This site on glutathione peroxidase asks a binder to cover exposed hydrocarbon while accommodating the charges beside it. Phenylalanines and a proline sit on loops, with aliphatic side chains, lysines and aspartates nearby. The binder is an 81-residue miniprotein that meets this surface mainly through two helices. All structures and binding effects described here are computed, and none has been measured.

Target sequence: MATYYSYAQPRSVHEFIVKDASGKDVNLSIYKGKVLLIINVASLCGLTKKNYTYLTQLYDKYKDLGFEILAFPSNQFKQEPGTNEEIVEFACTNYKAEFPIFDKIEVNGSNAAPIFKYLKSTKRGFMGDRIKWNFTKFVVDKHGNVVDRISPFTPLKIVEKDLKKLLGVPK

Starting binder: DEEGEEQVLVSVAEVFQMAERYGDSAEEANELIYEAFEAMLAAGEGSESIRKKVAEAKKRFDNGEKNFTPEEFAKMFRSAQ

The starting binder is the first parent. Each candidate is built on the current parent and replaces it only by ranking better.

Candidate 1 is E35R, in helix 2, where the binder's Glu35 rests on target Pro155 and forms a salt bridge with Lys157. It ranks far worse, and the complex has no reliable predicted geometry. The charge reversal probably turns attraction to a target lysine into repulsion.

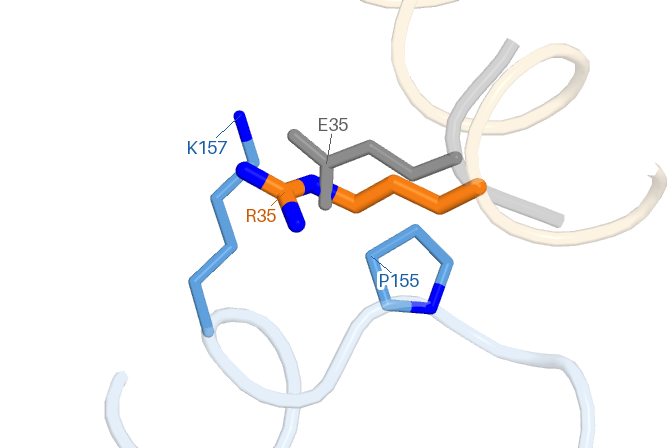
E35R laid onto the parent's pose near target Pro155 and Lys157, with the old side chain gray, the new one orange and target residues blue. Each close-up shows one of several predicted models, with close polar atoms joined by dashes; the discussion ignores those that don't recur across predictions.

Candidate 2, A42I, enlarges a helix 2 alanine that only grazes target Gly46 and Leu47. The ranking is essentially unchanged, so the swap is not kept. Isoleucine does settle against both residues, which suggests that extra contact here is worth little.

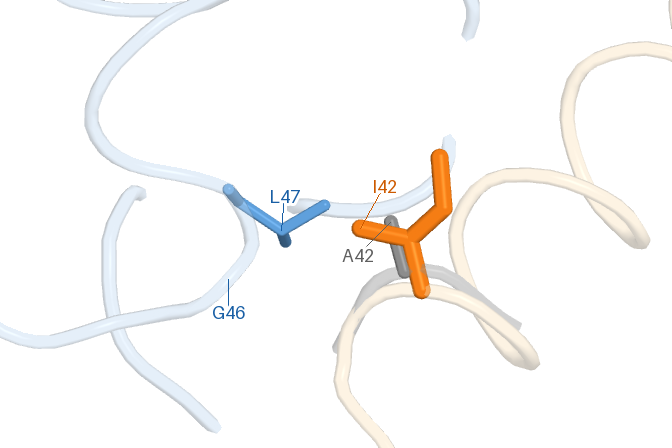
A42I beside target Gly46 and Leu47.

Candidate 3 combines E14V and Q17I in helix 1. Both original residues lie against target Phe126, and Glu14 also hydrogen-bonds to its backbone and pairs with target Lys132. The swaps are predicted to impair binding severely. No dependable pose emerges. Losing the glutamate's polar contacts is a plausible cause, but the two effects cannot be separated.

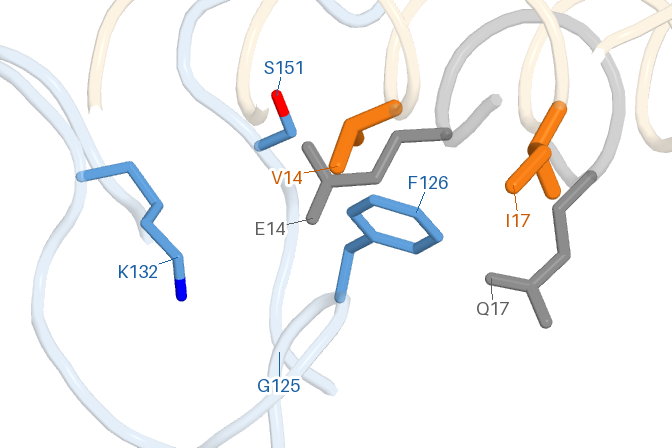
E14V and Q17I with target Gly125, Phe126, Lys132 and Ser151.

Candidate 4 carries Y22N and A43S. In helix 1, Tyr22 hydrogen-bonds to target Asp148 and leans on Ile158; in helix 2, Ala43 touches target Leu47. This pair ranks worse, and its placement is uncertain. Both swaps make a packing position more polar, so either could be responsible.

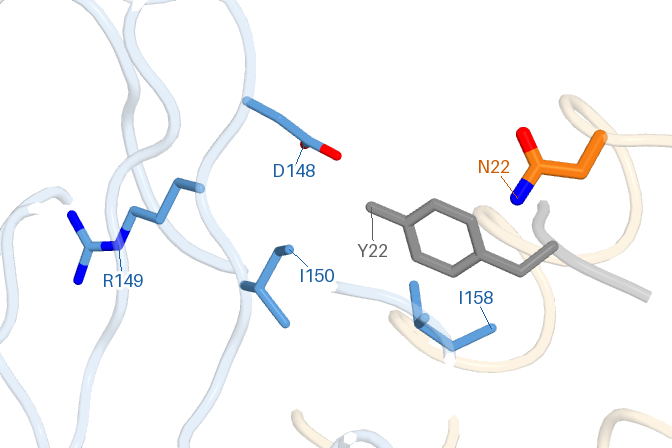
Y22N laid onto the parent's pose near target Asp148, Arg149, Ile150 and Ile158.

Candidate 5, A36M, lengthens a helix 2 alanine that sits against target Phe153. It is predicted to impair binding. The binder cannot be placed with confidence, but this parent may hold position 36 too close to the target to fit a methionine.

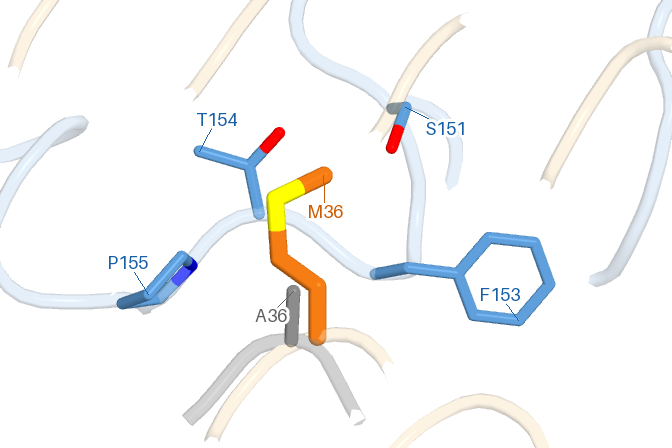
A36M with target Ser151, Phe153, Thr154 and Pro155.

Candidate 6 is Y22N alone, removing the tyrosine that contacts target Asp148 and Ile158. It ranks worse and has no well-defined pose, so this swap is costly even without A43S. Asparagine can form hydrogen bonds, but it probably lacks the reach and packing surface of the tyrosine.

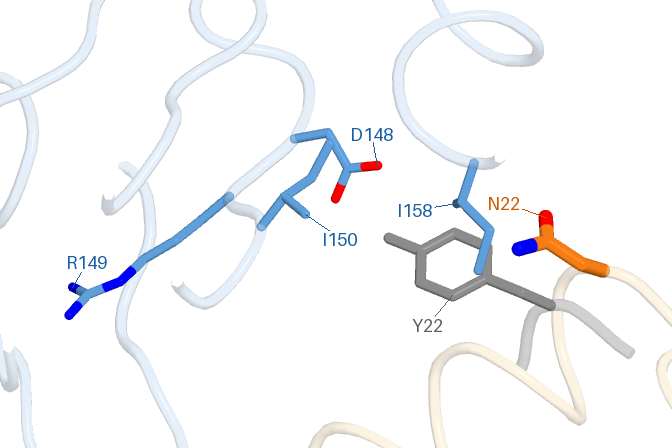
Y22N with target Asp148, Arg149, Ile150 and Ile158.

Candidate 7 makes A13I, where the helix 1 alanine touches target Phe126. It ranks about level with the parent and is set aside. Isoleucine meets the same ring, and the binder's Glu14 gains contact with target Gly125. The added bulk appears to be tolerated without benefit.

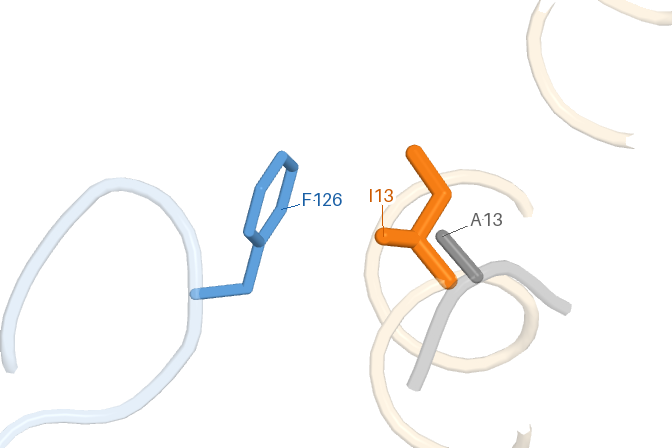
A13I next to target Phe126.

Candidate 8 introduces S11E and M18R in helix 1. Ser11 lies against target Phe153, and Met18 against target Thr154 and Pro155. Together the swaps are predicted to improve binding, and this becomes the parent.

The binder shifts on the target. Its Glu11 still touches Phe153 and now hydrogen-bonds to Ser151 and to the side chain and backbone of Thr154. Its Arg18 forms salt bridges with target Asp148 and Asp162 and lies along Ile158. Binder Arg21 and Tyr22 also engage Asp162, while binder Ala13 leaves Phe126 and Glu14 loses its hydrogen bond and salt bridge. Matching arginine to the acidic patch and glutamate to the hydroxyl groups plausibly outweighs those losses, though neither swap can be credited alone.

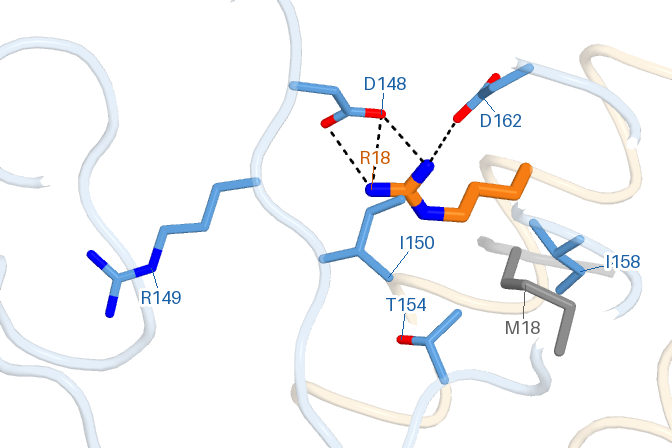
M18R, with the old binder laid onto the new pose, near target Asp148, Thr154, Ile158 and Asp162.

Candidate 9 is A43L. In the current parent, this helix 2 alanine nestles against target Leu47 and Trp133. The swap ranks far worse and leaves the binding geometry unresolved. The likely explanation is that a space suited to a methyl group cannot take a branched leucine.

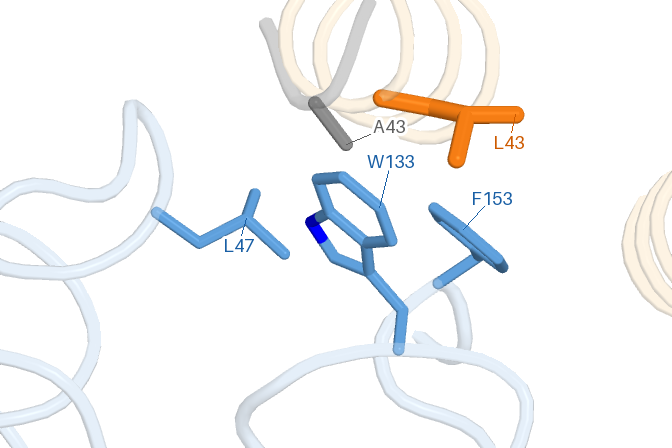
A43L among target Leu47, Trp133 and Phe153.

Candidate 10 pairs L32M with M40Y in helix 2, where Leu32 covers target Pro155 and Ile158, and Met40 meets target Phe153. The pair is predicted to impair binding. Met32 keeps the leucine's partners and adds target Lys157, while Tyr40 stays on Phe153. Elsewhere, binder Glu45 reaches target Trp133, and Glu11 loses a hydrogen bond to target Thr154. These mixed changes do not clearly explain the decline.

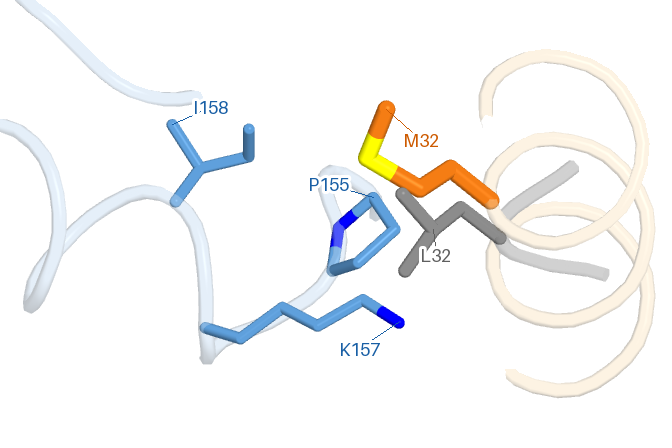
L32M with target Pro155, Lys157 and Ile158.

Candidate 11 also alters helix 2, with E35W and A39M. Glu35 touches target Pro155, and Ala39 touches target Phe153. The result ranks far worse, with no trustworthy model of the complex. Added bulk on neighbouring helical turns may crowd the target loop, and removing a negative charge near the target's lysines may contribute.

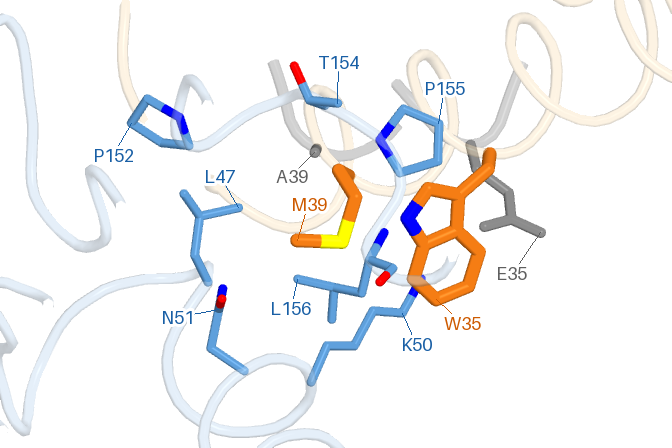
E35W and A39M near target Leu47, Lys50, Pro155 and Leu156.

Candidate 12 makes Q7M and V15D in helix 1. Gln7 only brushes target Phe153, as Val15 does target Pro155. A large impairment of binding is predicted, and the pose is uncertain. An aspartate beside a nonpolar proline could lose hydration without gaining a partner, although Q7M may share the blame.

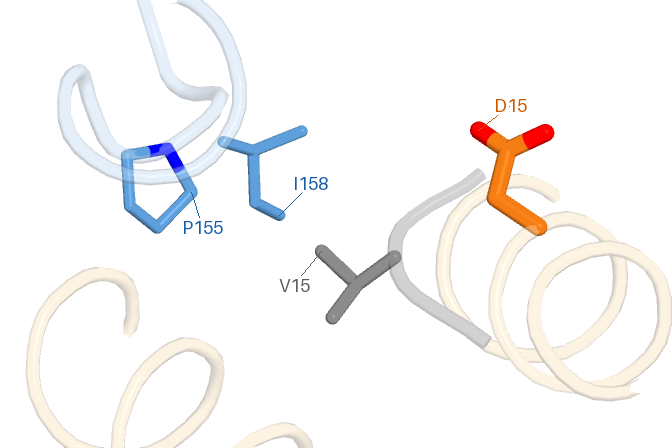
V15D laid onto the parent's pose near target Pro155 and Ile158.

Candidate 13 repeats A36M, now in a parent whose Ala36 makes only glancing contact with target Phe153 and Pro155. It ranks better and is carried forward.

Met36 packs against Phe153. Binder Glu3, Glu6 and Glu45 gain contact with target Met127, Phe126 and Trp133, respectively. Binder Glu11 gives up Phe153 and a hydrogen bond to Thr154, and binder Arg21 loses its salt bridge to Asp162. The same swap ranks worse in candidate 5, so its effect depends on the background. The shift that accompanies S11E and M18R seems to open a gap that methionine can fill.

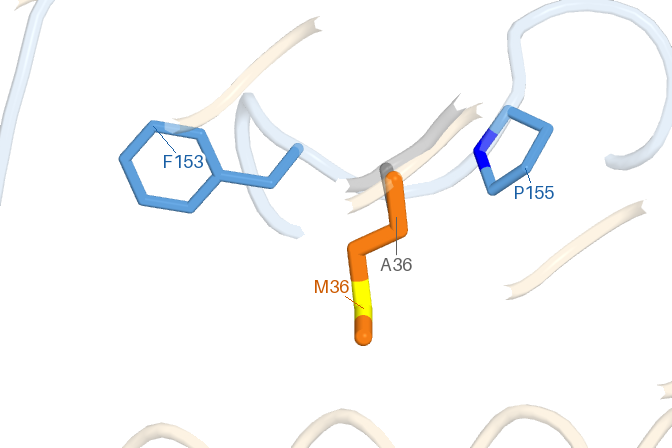
A36M beside target Phe153 and Pro155.

Candidate 14 is R18H. The helix 1 arginine bridges target Asp148 and Asp162, hydrogen-bonds to the backbone of Arg149 and rests on Ile158. Histidine ranks far worse. It keeps the Ile158 contact and hydrogen-bonds to Asp148, but the salt bridges and backbone bond are gone. Binder Arg21 pairs with both aspartates instead, without rescuing the result. Histidine, shorter and mostly neutral, is probably a poor match for this acidic patch.

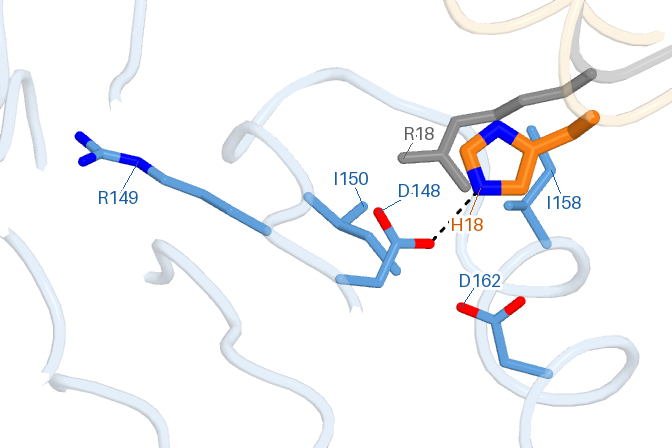
R18H with target Asp148, Arg149, Ile158 and Asp162.

Candidate 15, A39W, replaces the helix 2 alanine that touches target Phe153. It is predicted to impair binding. The tryptophan spreads over target Leu47, Lys50, Asn51, Phe153, Pro155 and Leu156, yet binder Leu32 comes off Pro155 and binder Glu6 off Phe126. The large ring may gain its contacts by disturbing the fit elsewhere.

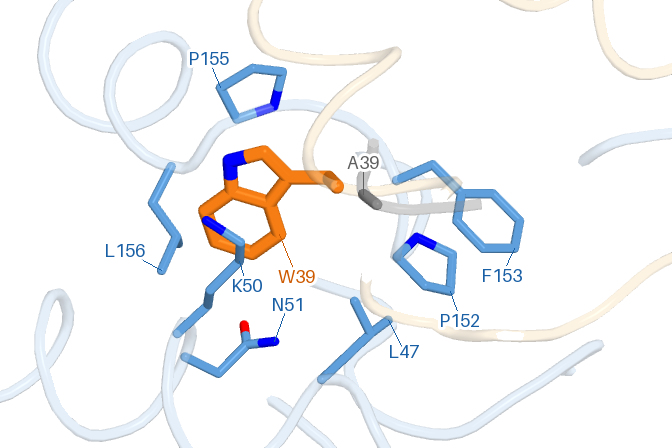
A39W among target Leu47, Lys50, Asn51, Phe153, Pro155 and Leu156.

Candidate 16, A39N, puts an amide at that same position beside target Phe153. This swap is predicted to improve binding and joins the parent. Asn39 fits against target Leu47 and Phe153 and hydrogen-bonds to Lys50 and the Phe153 backbone. The binder's Glu35 switches its salt bridge from target Lys157 to Lys50. Asparagine appears compact enough to fit while satisfying polar groups that alanine cannot.

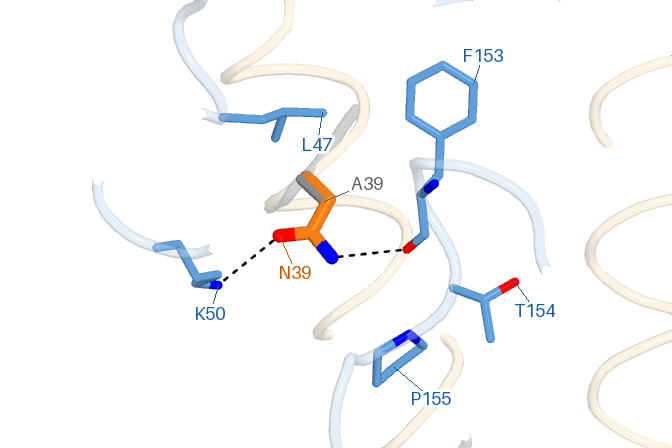
A39N with target Leu47, Lys50, Phe153, Thr154 and Pro155.

Candidate 17 combines E11L and Y22M in helix 1. Glu11 hydrogen-bonds to target Ser151. Tyr22 lies against target Lys161, hydrogen-bonds to Asp162 and makes a backbone hydrogen bond to Lys171. The candidate ranks worse. Leu11 now touches target Phe126 and Met22 stays against Lys161, but the hydrogen bonds at both positions disappear. Nonpolar contact seems not to repay that loss, though each swap's share is unknown.

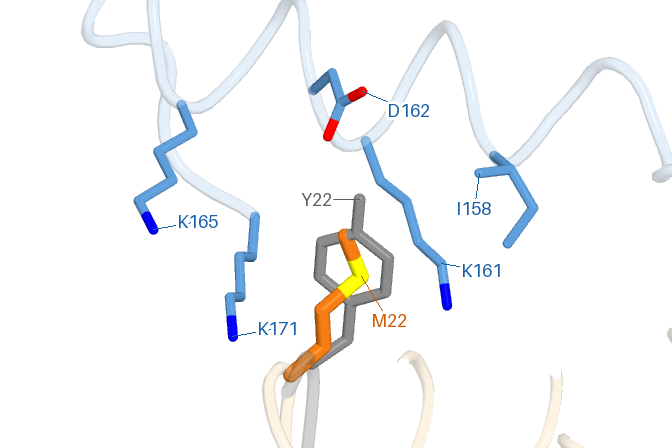
Y22M near target Ile158, Lys161, Asp162 and Lys171.

The best design in the series is candidate 16, which carries S11E, M18R, A36M and A39N. It ranks far better than the starting binder, and its interface is predicted with confidence.

Final sequence: DEEGEEQVLVEVAEVFQRAERYGDSAEEANELIYEMFENMLAAGEGSESIRKKVAEAKKRFDNGEKNFTPEEFAKMFRSAQ

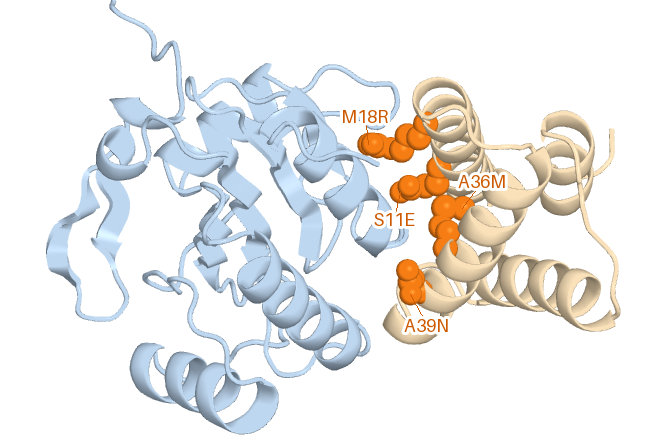
The final complex, with the target pale blue, the binder pale orange and the side chains of S11E, M18R, A36M and A39N as orange spheres.

The predictions favor a binder that surrounds the target's Phe153 and makes well-matched polar contacts around it. On helix 2, Met36, Met40 and a small Ala43 meet that ring, while Leu32 covers target Pro155 and Ile158. Methionine at 36 is favored only in the background containing Glu11 and Arg18. Position 39 does best with a compact amide that reaches target Lys50 and the Phe153 backbone, and position 35 with an acid near the target's lysines.

On helix 1, the clearest preference is for a long, positive side chain at 18, facing target Asp148. Tyrosine at 22 supplies both packing and hydrogen bonding. Glutamate at 11 offers an acceptor to target Ser151, though the evidence for it comes only from paired swaps.

The predictions argue against arginine at 35, leucine at 43, tryptophan at 39 and shorter polar residues at 18 or 22. Less certainly, they disfavor an acid at 15. Extra hydrophobic bulk at 13 or 42 brings no computed gain in the starting pose, and across this site a side chain's fit and polar partners appear to matter more than how much surface it touches.